The surface this nanobody covered on the DUF6950 domain-containing protein of Paracoccus methylarcula combined a short helix, stretches of strand and their neighboring loops. Every structure and binding outcome here was computed, not measured.

Target sequence: MRIIMTEVGDYIRATWGAHWQYGVVDCTMWPADWCVLAWGFDPAAAFRGAYADADGARDLIGGDMLVPLIDGEIGAYRRETAREGDVGVIRIAGLQVGAIRHLEKWAFRKPFGVGIVKLDAIAVWGV

Starting nanobody: QVQLQESGGGSVQPGGSLTLSCAASGYTSSFLVTGWFRQAPGKENEGVAAIDTRDGRPTYADSVKGRFTISRDNAKDTVYLRMNSLKPEDTAIYYCASLVDDDTEDVYDNYWGQGTQVTVSS

Co-folded model of the target and the binder:
Amino acid sequence: MRIIMTEVGDYIRATWGAHWQYGVVDCTMWPADWCVLAWGFDPAAAFRGAYADADGARDLIGGDMLVPLIDGEIGAYRRETAREGDVGVIRIAGLQVGAIRHLEKWAFRKPFGVGIVKLDAIAVWGV
Amino acid sequence: QVQLQESGGGSVQPGGSLTLSCAASGYTSSFLVTGWFRQAPGKENEGVAAIDTRDGRPTYADSVKGRFTISRDNAKDTVYLRMNSLKPEDTAIYYCASLVDDDTEDVYDNYWGQGTQVTVSS
Repeated sequence: MRIIMTEVGDYIRATWGAHWQYGVVDCTMWPADWCVLAWGFDPAAAFRGAYADADGARDLIGGDMLVPLIDGEIGAYRRETAREGDVGVIRIAGLQVGAIRHLEKWAFRKPFGVGIVKLDAIAVWGV
Repeated sequence: QVQLQESGGGSVQPGGSLTLSCAASGYTSSFLVTGWFRQAPGKENEGVAAIDTRDGRPTYADSVKGRFTISRDNAKDTVYLRMNSLKPEDTAIYYCASLVDDDTEDVYDNYWGQGTQVTVSS
């Protein structure tokens, strides 16, 4: 039986130690890459690679713009109650960041590793 | 209160082998993933290998696939990195790290060891 990369635990293990790079592997692109693997489409398609450093990220998704950007791509998939493998937006240190629903918590990518928090998401999307 | 202690580092010739150990102590009942990162002189940390502590599935960086093997001894709360066919570019400080899920905490983060030096040179 082949290993299926559509389980969140497998995705965390495979990417947990990946090198952080704004616009490639970061708090926004990490959950978007999960959506590509699990759902076959990219909620960050309109802005993937549109920034290369912290200033660029802040210019694009600062001011709480992450939720509207995701809604522009997948708003039809908004969900009231999160399920395993859904993606969401959570607030960490005043900033909206992308996250993946895992074991009734939210997993998010940090410069080194993955953080997991038990909190309410601002918005949730699921396919 | 989780503490991670690496051991097994040292110097070897190219083509040699080493096995690193990462022993966990403290509250350890909910490790989600344990793995190894490394930092070469003048470079950023990079992930090397990780193992899911529930099902034992390993993952590897492309640069070490086929040469390194990660494993876990659940009875001793110890994770091993067996490194074969070592190359000079494997020279780095190797850090053990774990992601811990403590159901009594609302926020979990990675815990890090102090590092162990691996040097591959003739």

Residues are numbered sequentially along each chain, without antibody numbering. At the start, the binder's CDR2 faced target D10 and R13, its framework and CDR residues surrounded target W16, and CDR3 ran along the target strand containing I116. Each mutant was built on the baseline, the best design up to that point.

The D55N/T104S mutant had higher predicted affinity than the starting design. In CDR2, D55 had sat near the target's equally negative D10, so a neutral amide plausibly eased repulsion. Binder R54 took over from R57 in pairing with D10. Neither N55 nor CDR3 position 104 held a steady contact, and their effects could not be separated. This became the baseline.

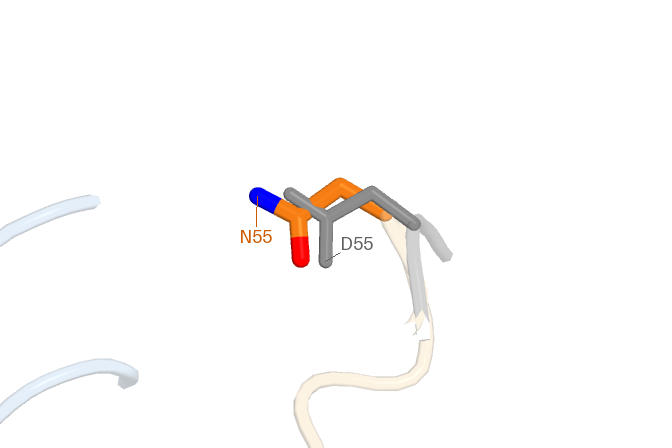
D55N, with no target residue close enough to draw; close-ups show old side chains in gray, new ones in orange and target residues in blue. In every panel, a dashed line is a polar contact in that particular model; only those that persist from model to model count as bonds in the text.

With D52E/R54P/L99M, affinity was expected to fall sharply. Binder D52 and R54 had formed salt bridges with target R13 and D10, respectively, while L99 in CDR3 lay against W16. Proline removed a charge and may have strained CDR2, but the mutant had no reliable model to confirm this.

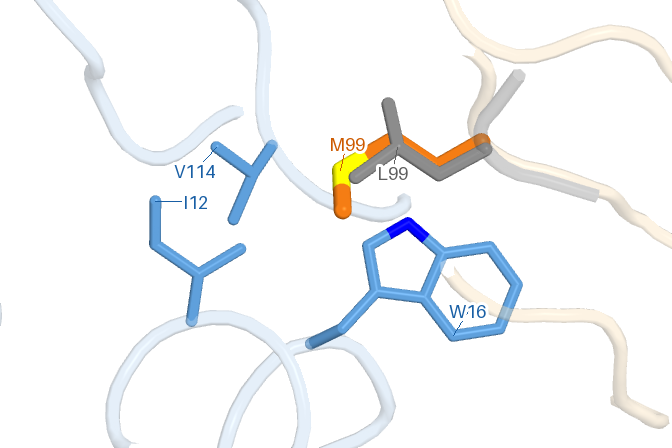
L99M beside target I12, W16 and V114.

Introducing R54M/T59I/S98T weakened predicted binding. Methionine could not reproduce R54's salt bridge to target D10, while binder T59 and S98 had only grazed target A14 and W16. The mutant's placement was uncertain, leaving the lost charge as just one possible cause.

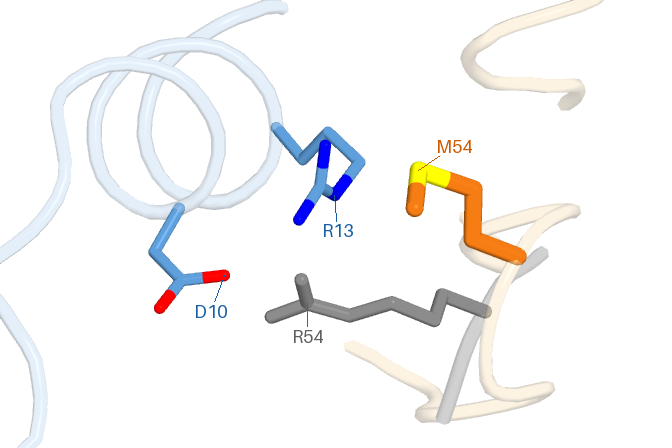
R54M beside target D10 and R13.

After D52G/P58T/V100G, modelled binding improved greatly. Glycine at binder 52 gave up the salt bridge to target R13, yet T58 gained a backbone hydrogen bond to that arginine and V33 in CDR1 now rested against it. Binder N55 and R57 engaged target D10 in place of R54, and CDR3 position 100 still had no steady contact. Removing a side chain and a rigid proline may have let CDR2 settle around the helix. All three replacements entered the baseline.

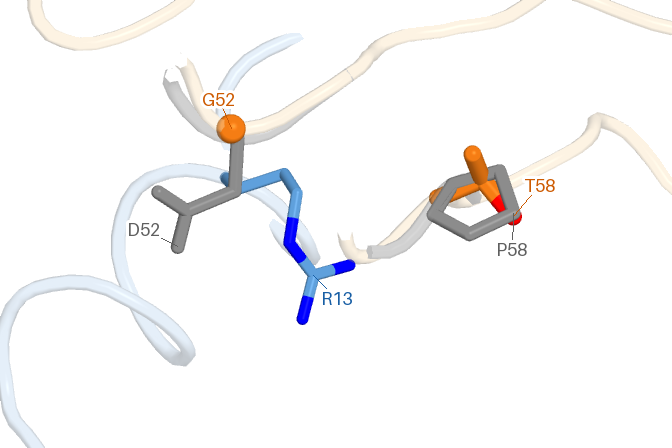
D52G/P58T beside target R13.

The G52S/Y108G mutant had lower predicted affinity. Serine, like glycine, only brushed target R13. In CDR3, G108 kept the backbone hydrogen bond to target I116 but lacked the ring that had lain across K105 and I116, a likely cost.

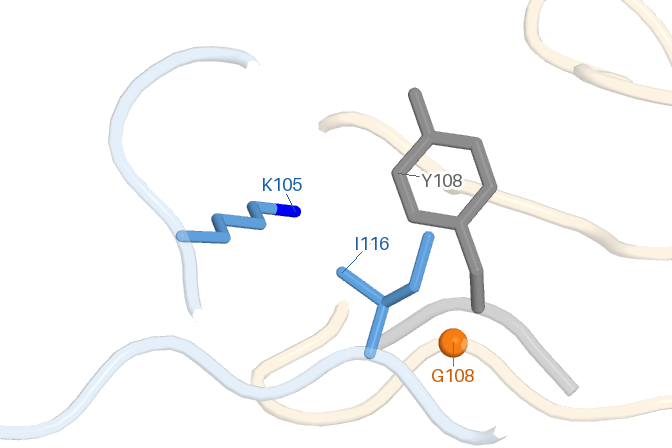
Y108G beside target K105 and I116.

With V33W/T59W/E105D, computed affinity dropped steeply. Binder V33 had fitted against target R13 and W16, T59 had hydrogen-bonded to R13, and E105 had made a backbone hydrogen bond with target K105. Two tryptophans probably crowded the helix, though no dependable complex emerged.

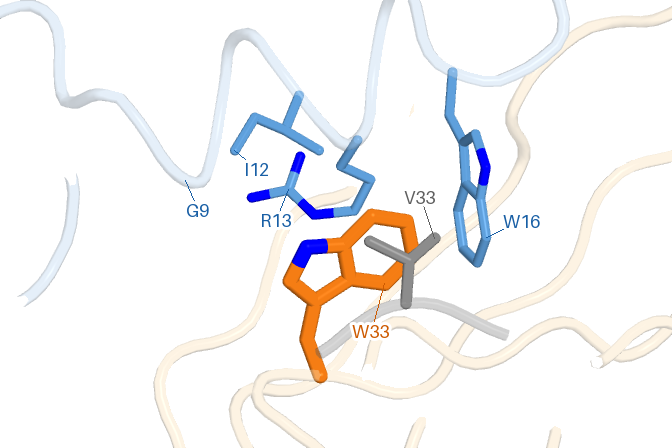
V33W beside target G9, I12, R13 and W16.

Introducing L99W/Y108R/D109Q greatly weakened predicted binding, and the mutant could not be placed with confidence. Each replacement had a plausible cost: extra bulk where L99 met target W16 and V114, a positive charge where Y108 met target K105, and loss of D109's salt bridge to target K110.

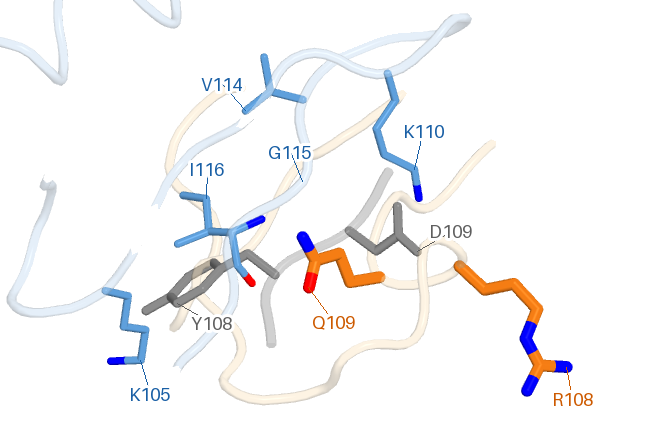
Y108R/D109Q near target K105, K110 and V114 through I116.

Modelled binding deteriorated markedly after L32V/D106R/Y108T. Binder R106 lost the aspartate's backbone bond and side-chain contact with target K118, perhaps through charge repulsion. T108 preserved the backbone bond to target I116 without the ring's coverage, and position 32 in CDR1 remained in only light contact.

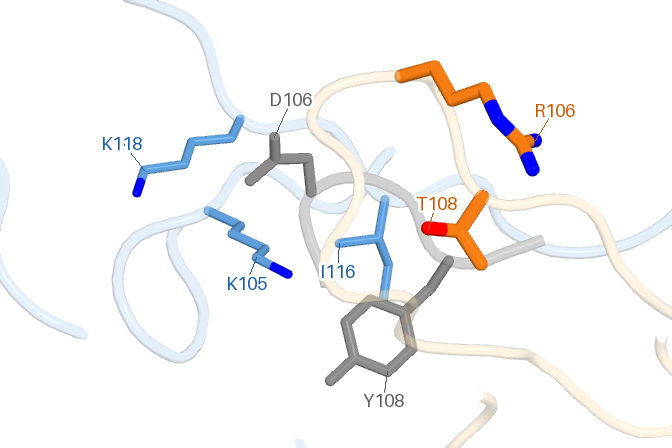
Y108T/D106R beside target K105, I116 and K118.

The L32T/Y108V mutant had much lower predicted affinity. Binder T32 no longer reached target I116, and V108 retained only its backbone bond there. Binder D106 also let go of target K118, suggesting that a small hydrophobic side chain at 108 could not hold this stretch of CDR3 as tyrosine had.

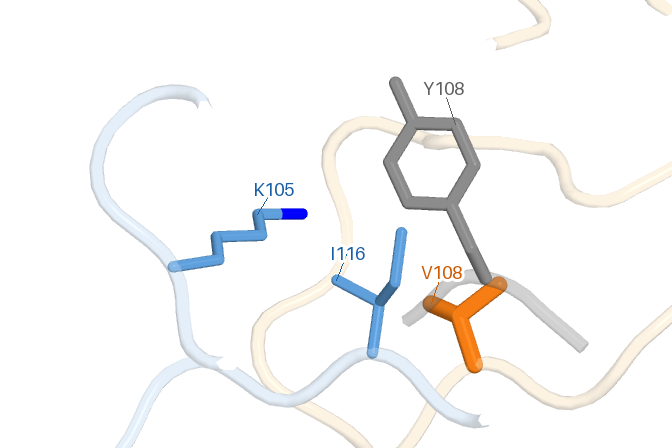
Y108V beside target K105 and I116.

With L32Y/L99I/Y108F, affinity was expected to fall. Binder F108 kept the tyrosine's contacts, and Y32 gained contacts with target I12, H102 and I116. However, I99 lost target V114, and binder N110 lost hydrogen bonds to target W16 and F112. Those losses may have outweighed the gains.

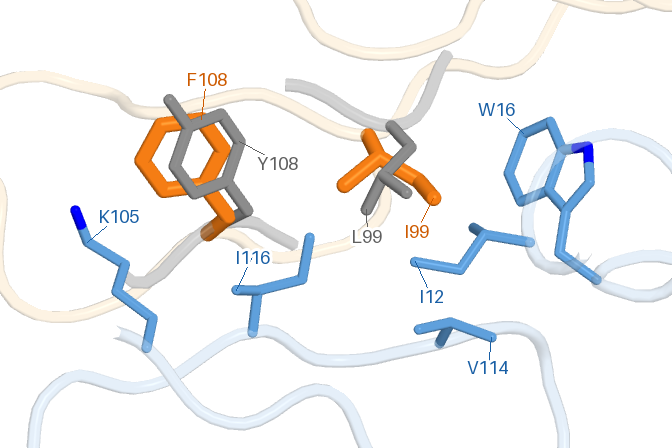
Y108F/L99I near target I12, W16, K105, V114 and I116.

Introducing G52D/E105R/Y108W severely weakened predicted binding. Binder D52 regained its salt bridge to target R13 but sat near the negative D10, which lost its bonds to binder N55 and R57. R105 only grazed target K105, while W108 extended to target L103. The restored salt bridge apparently came at the expense of CDR2's wider network.

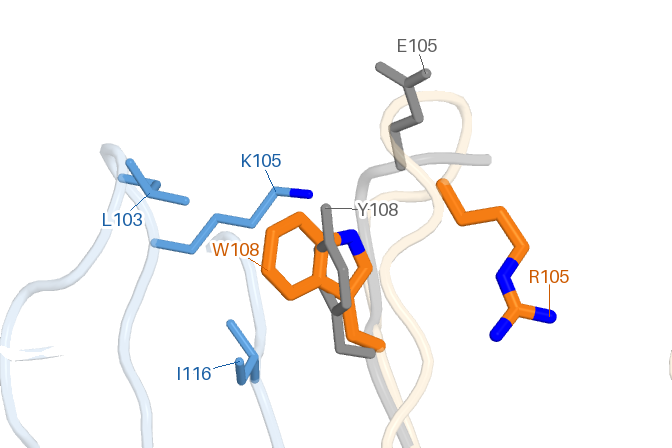
Y108W/E105R beside target L103, K105 and I116.

Modelled binding deteriorated sharply after T34S/G52P/E105W. Binder T34 and G52 had been in light contact with target W16 and R13, and E105 had bonded to target K105 through the backbone. Proline may have distorted CDR2, but no trustworthy arrangement was available to check.

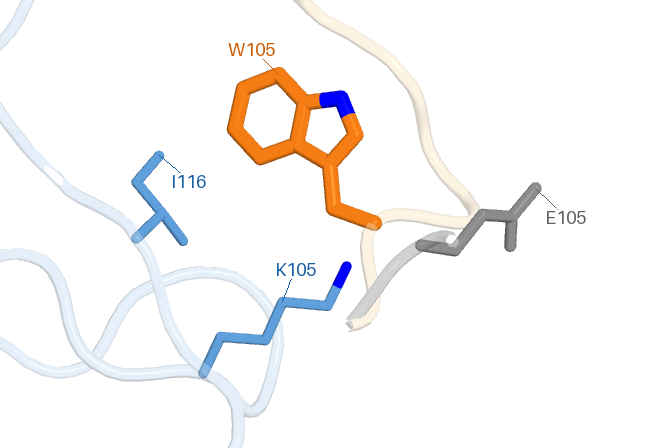
E105W beside target K105 and I116.

The N55D/L99A/Y108W mutant had far lower predicted affinity and an uncertain position on the target. It put a negative charge where N55 had bonded to target D10, shortened the side chain meeting target W16 and V114, and enlarged the ring over target I116. Any of these could have contributed.

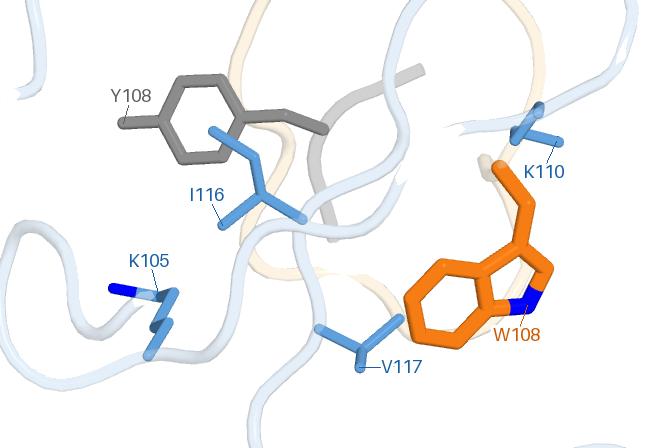
Y108W near target K105, K110, I116 and V117.

With T34E/V107L, computed affinity fell. Binder L107 gained contact with target F108 and V117, and CDR3 gained salt bridges to target K105, although binder E105 and D106 each lost a contact. E34 still just skimmed target W16. The contacts did not clearly explain the decline.

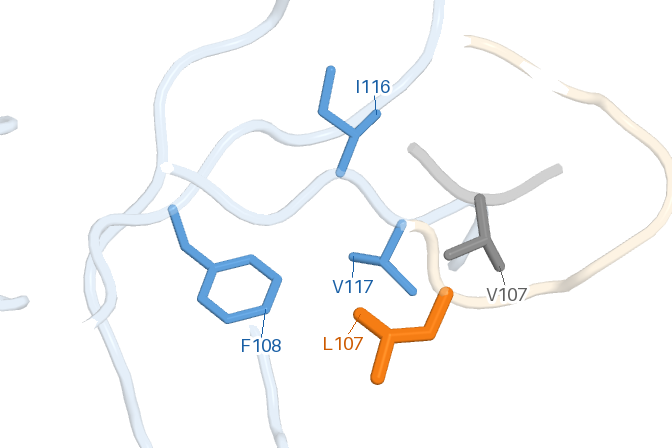
V107L beside target F108, I116 and V117.

Introducing R54D/N110D greatly weakened predicted binding, leaving no credible model of the complex. Binder R54 had only brushed target L103, but N110 in CDR3 had hydrogen-bonded to target W16 and the backbone of F112 and V114. Aspartate lacks the amide's hydrogen-bond donor, which probably suited this site poorly.

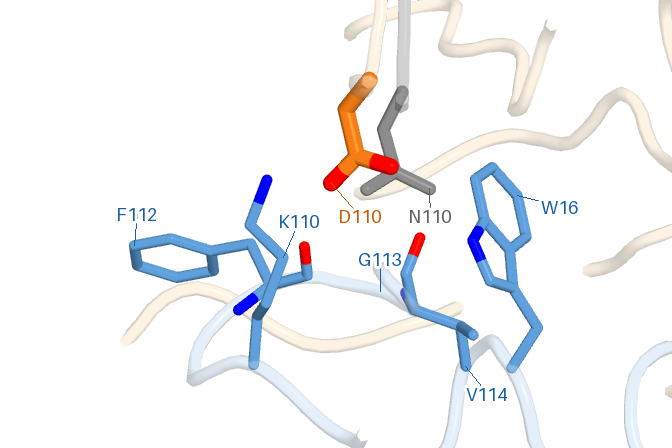
N110D among target W16, K110, F112, G113 and V114.

Modelled binding deteriorated substantially after R54V/N55G/Y108W. Binder V54 and G55 made no stable contacts, so the bond from 55 to target D10 disappeared, and R57 and T58 lost their backbone bonds to R13. W108 traded target K105 for L103. The loosening of CDR2 was a plausible cause.

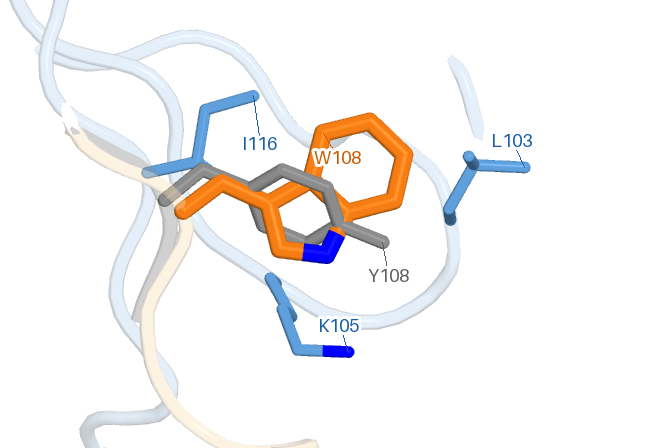
Y108W beside target L103, K105 and I116.

The N55G/L99Y mutant had much lower predicted affinity. Glycine removed the amide that bonded to target D10, and tyrosine may have overfilled leucine's space beside target W16 and V114. Without a reliable structure, both explanations remained tentative.

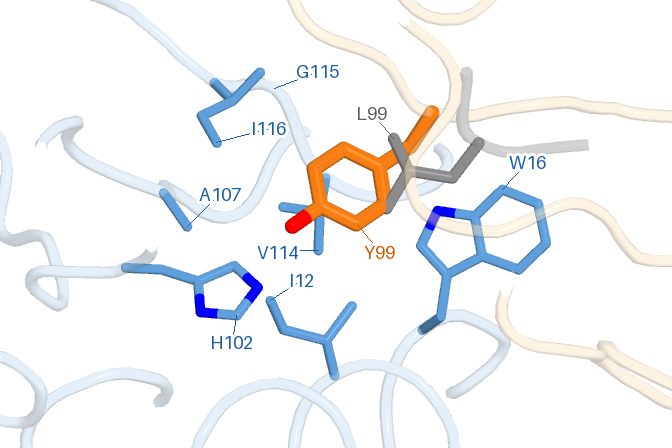
L99Y amid target residues including I12, W16, V114 and I116.

With T34M/D101E/E105R, affinity was expected to rise. Binder M34 still only grazed target W16, and CDR3 position 101 remained without a steady contact. R105 gave up the backbone bond to target K105, and framework E44 lost target H19. The contacts did not explain the gain, though it suggested that E105R alone had not caused the earlier large drop. All three replacements were kept.

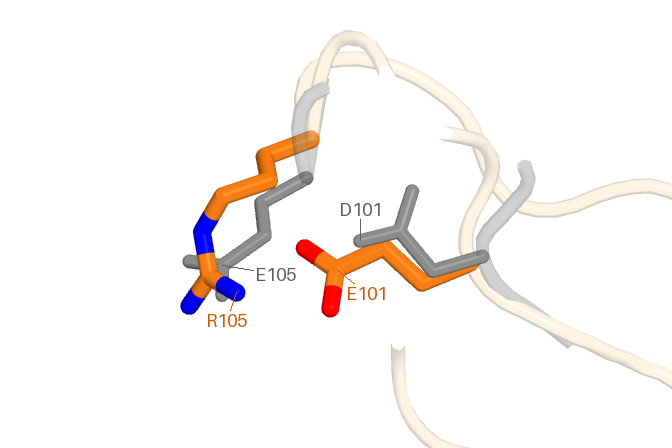
E105R/D101E, with no target residue close enough to draw.

That mutant was the best design overall, predicted to bind far better than the start and with a confidently modelled interface. It carried T34M/D52G/D55N/P58T/V100G/D101E/T104S/E105R.

Final nanobody: QVQLQESGGGSVQPGGSLTLSCAASGYTSSFLVMGWFRQAPGKENEGVAAIGTRNGRTTYADSVKGRFTISRDNAKDTVYLRMNSLKPEDTAIYYCASLGEDDSRDVYDNYWGQGTQVTVSS

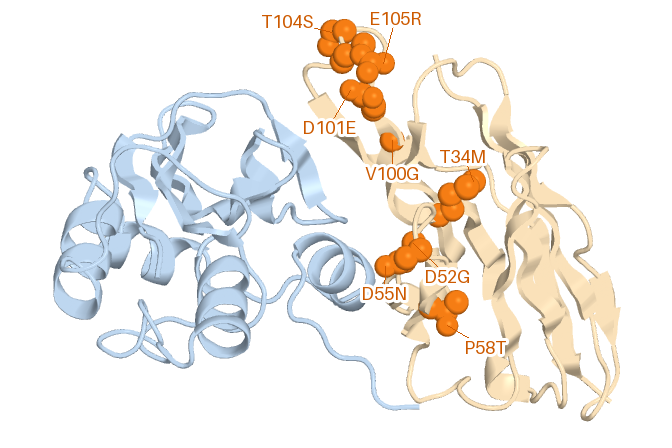
The final complex, with the target pale blue, the binder pale orange and changed side chains as orange spheres.

Because replacements always came in groups, the lessons for individual positions are inferences. At the target's helix, the predictions favored a CDR2 with glycine at 52, a neutral amide at 55 and arginine at 57 facing D10, and threonines at 58 and 59 beside R13. Around target W16, they favored keeping the binder's compact V33, A50 and A97, aromatic F37, medium-sized hydrophobic L99 and hydrogen-bonding N110. Along the strand and adjoining loop, they favored binder Y108 over target I116, D106 against K118 and D109 paired with K110.

The predictions argued against acids at binder 52 and 55, prolines introduced into CDR2, bulky rings at 33, 59 or 99, and giving up Y108 or N110. Extra contacts were not enough on their own: the favored designs engaged target D10 and R13 while keeping W16 surrounded and CDR3 paired with the strand.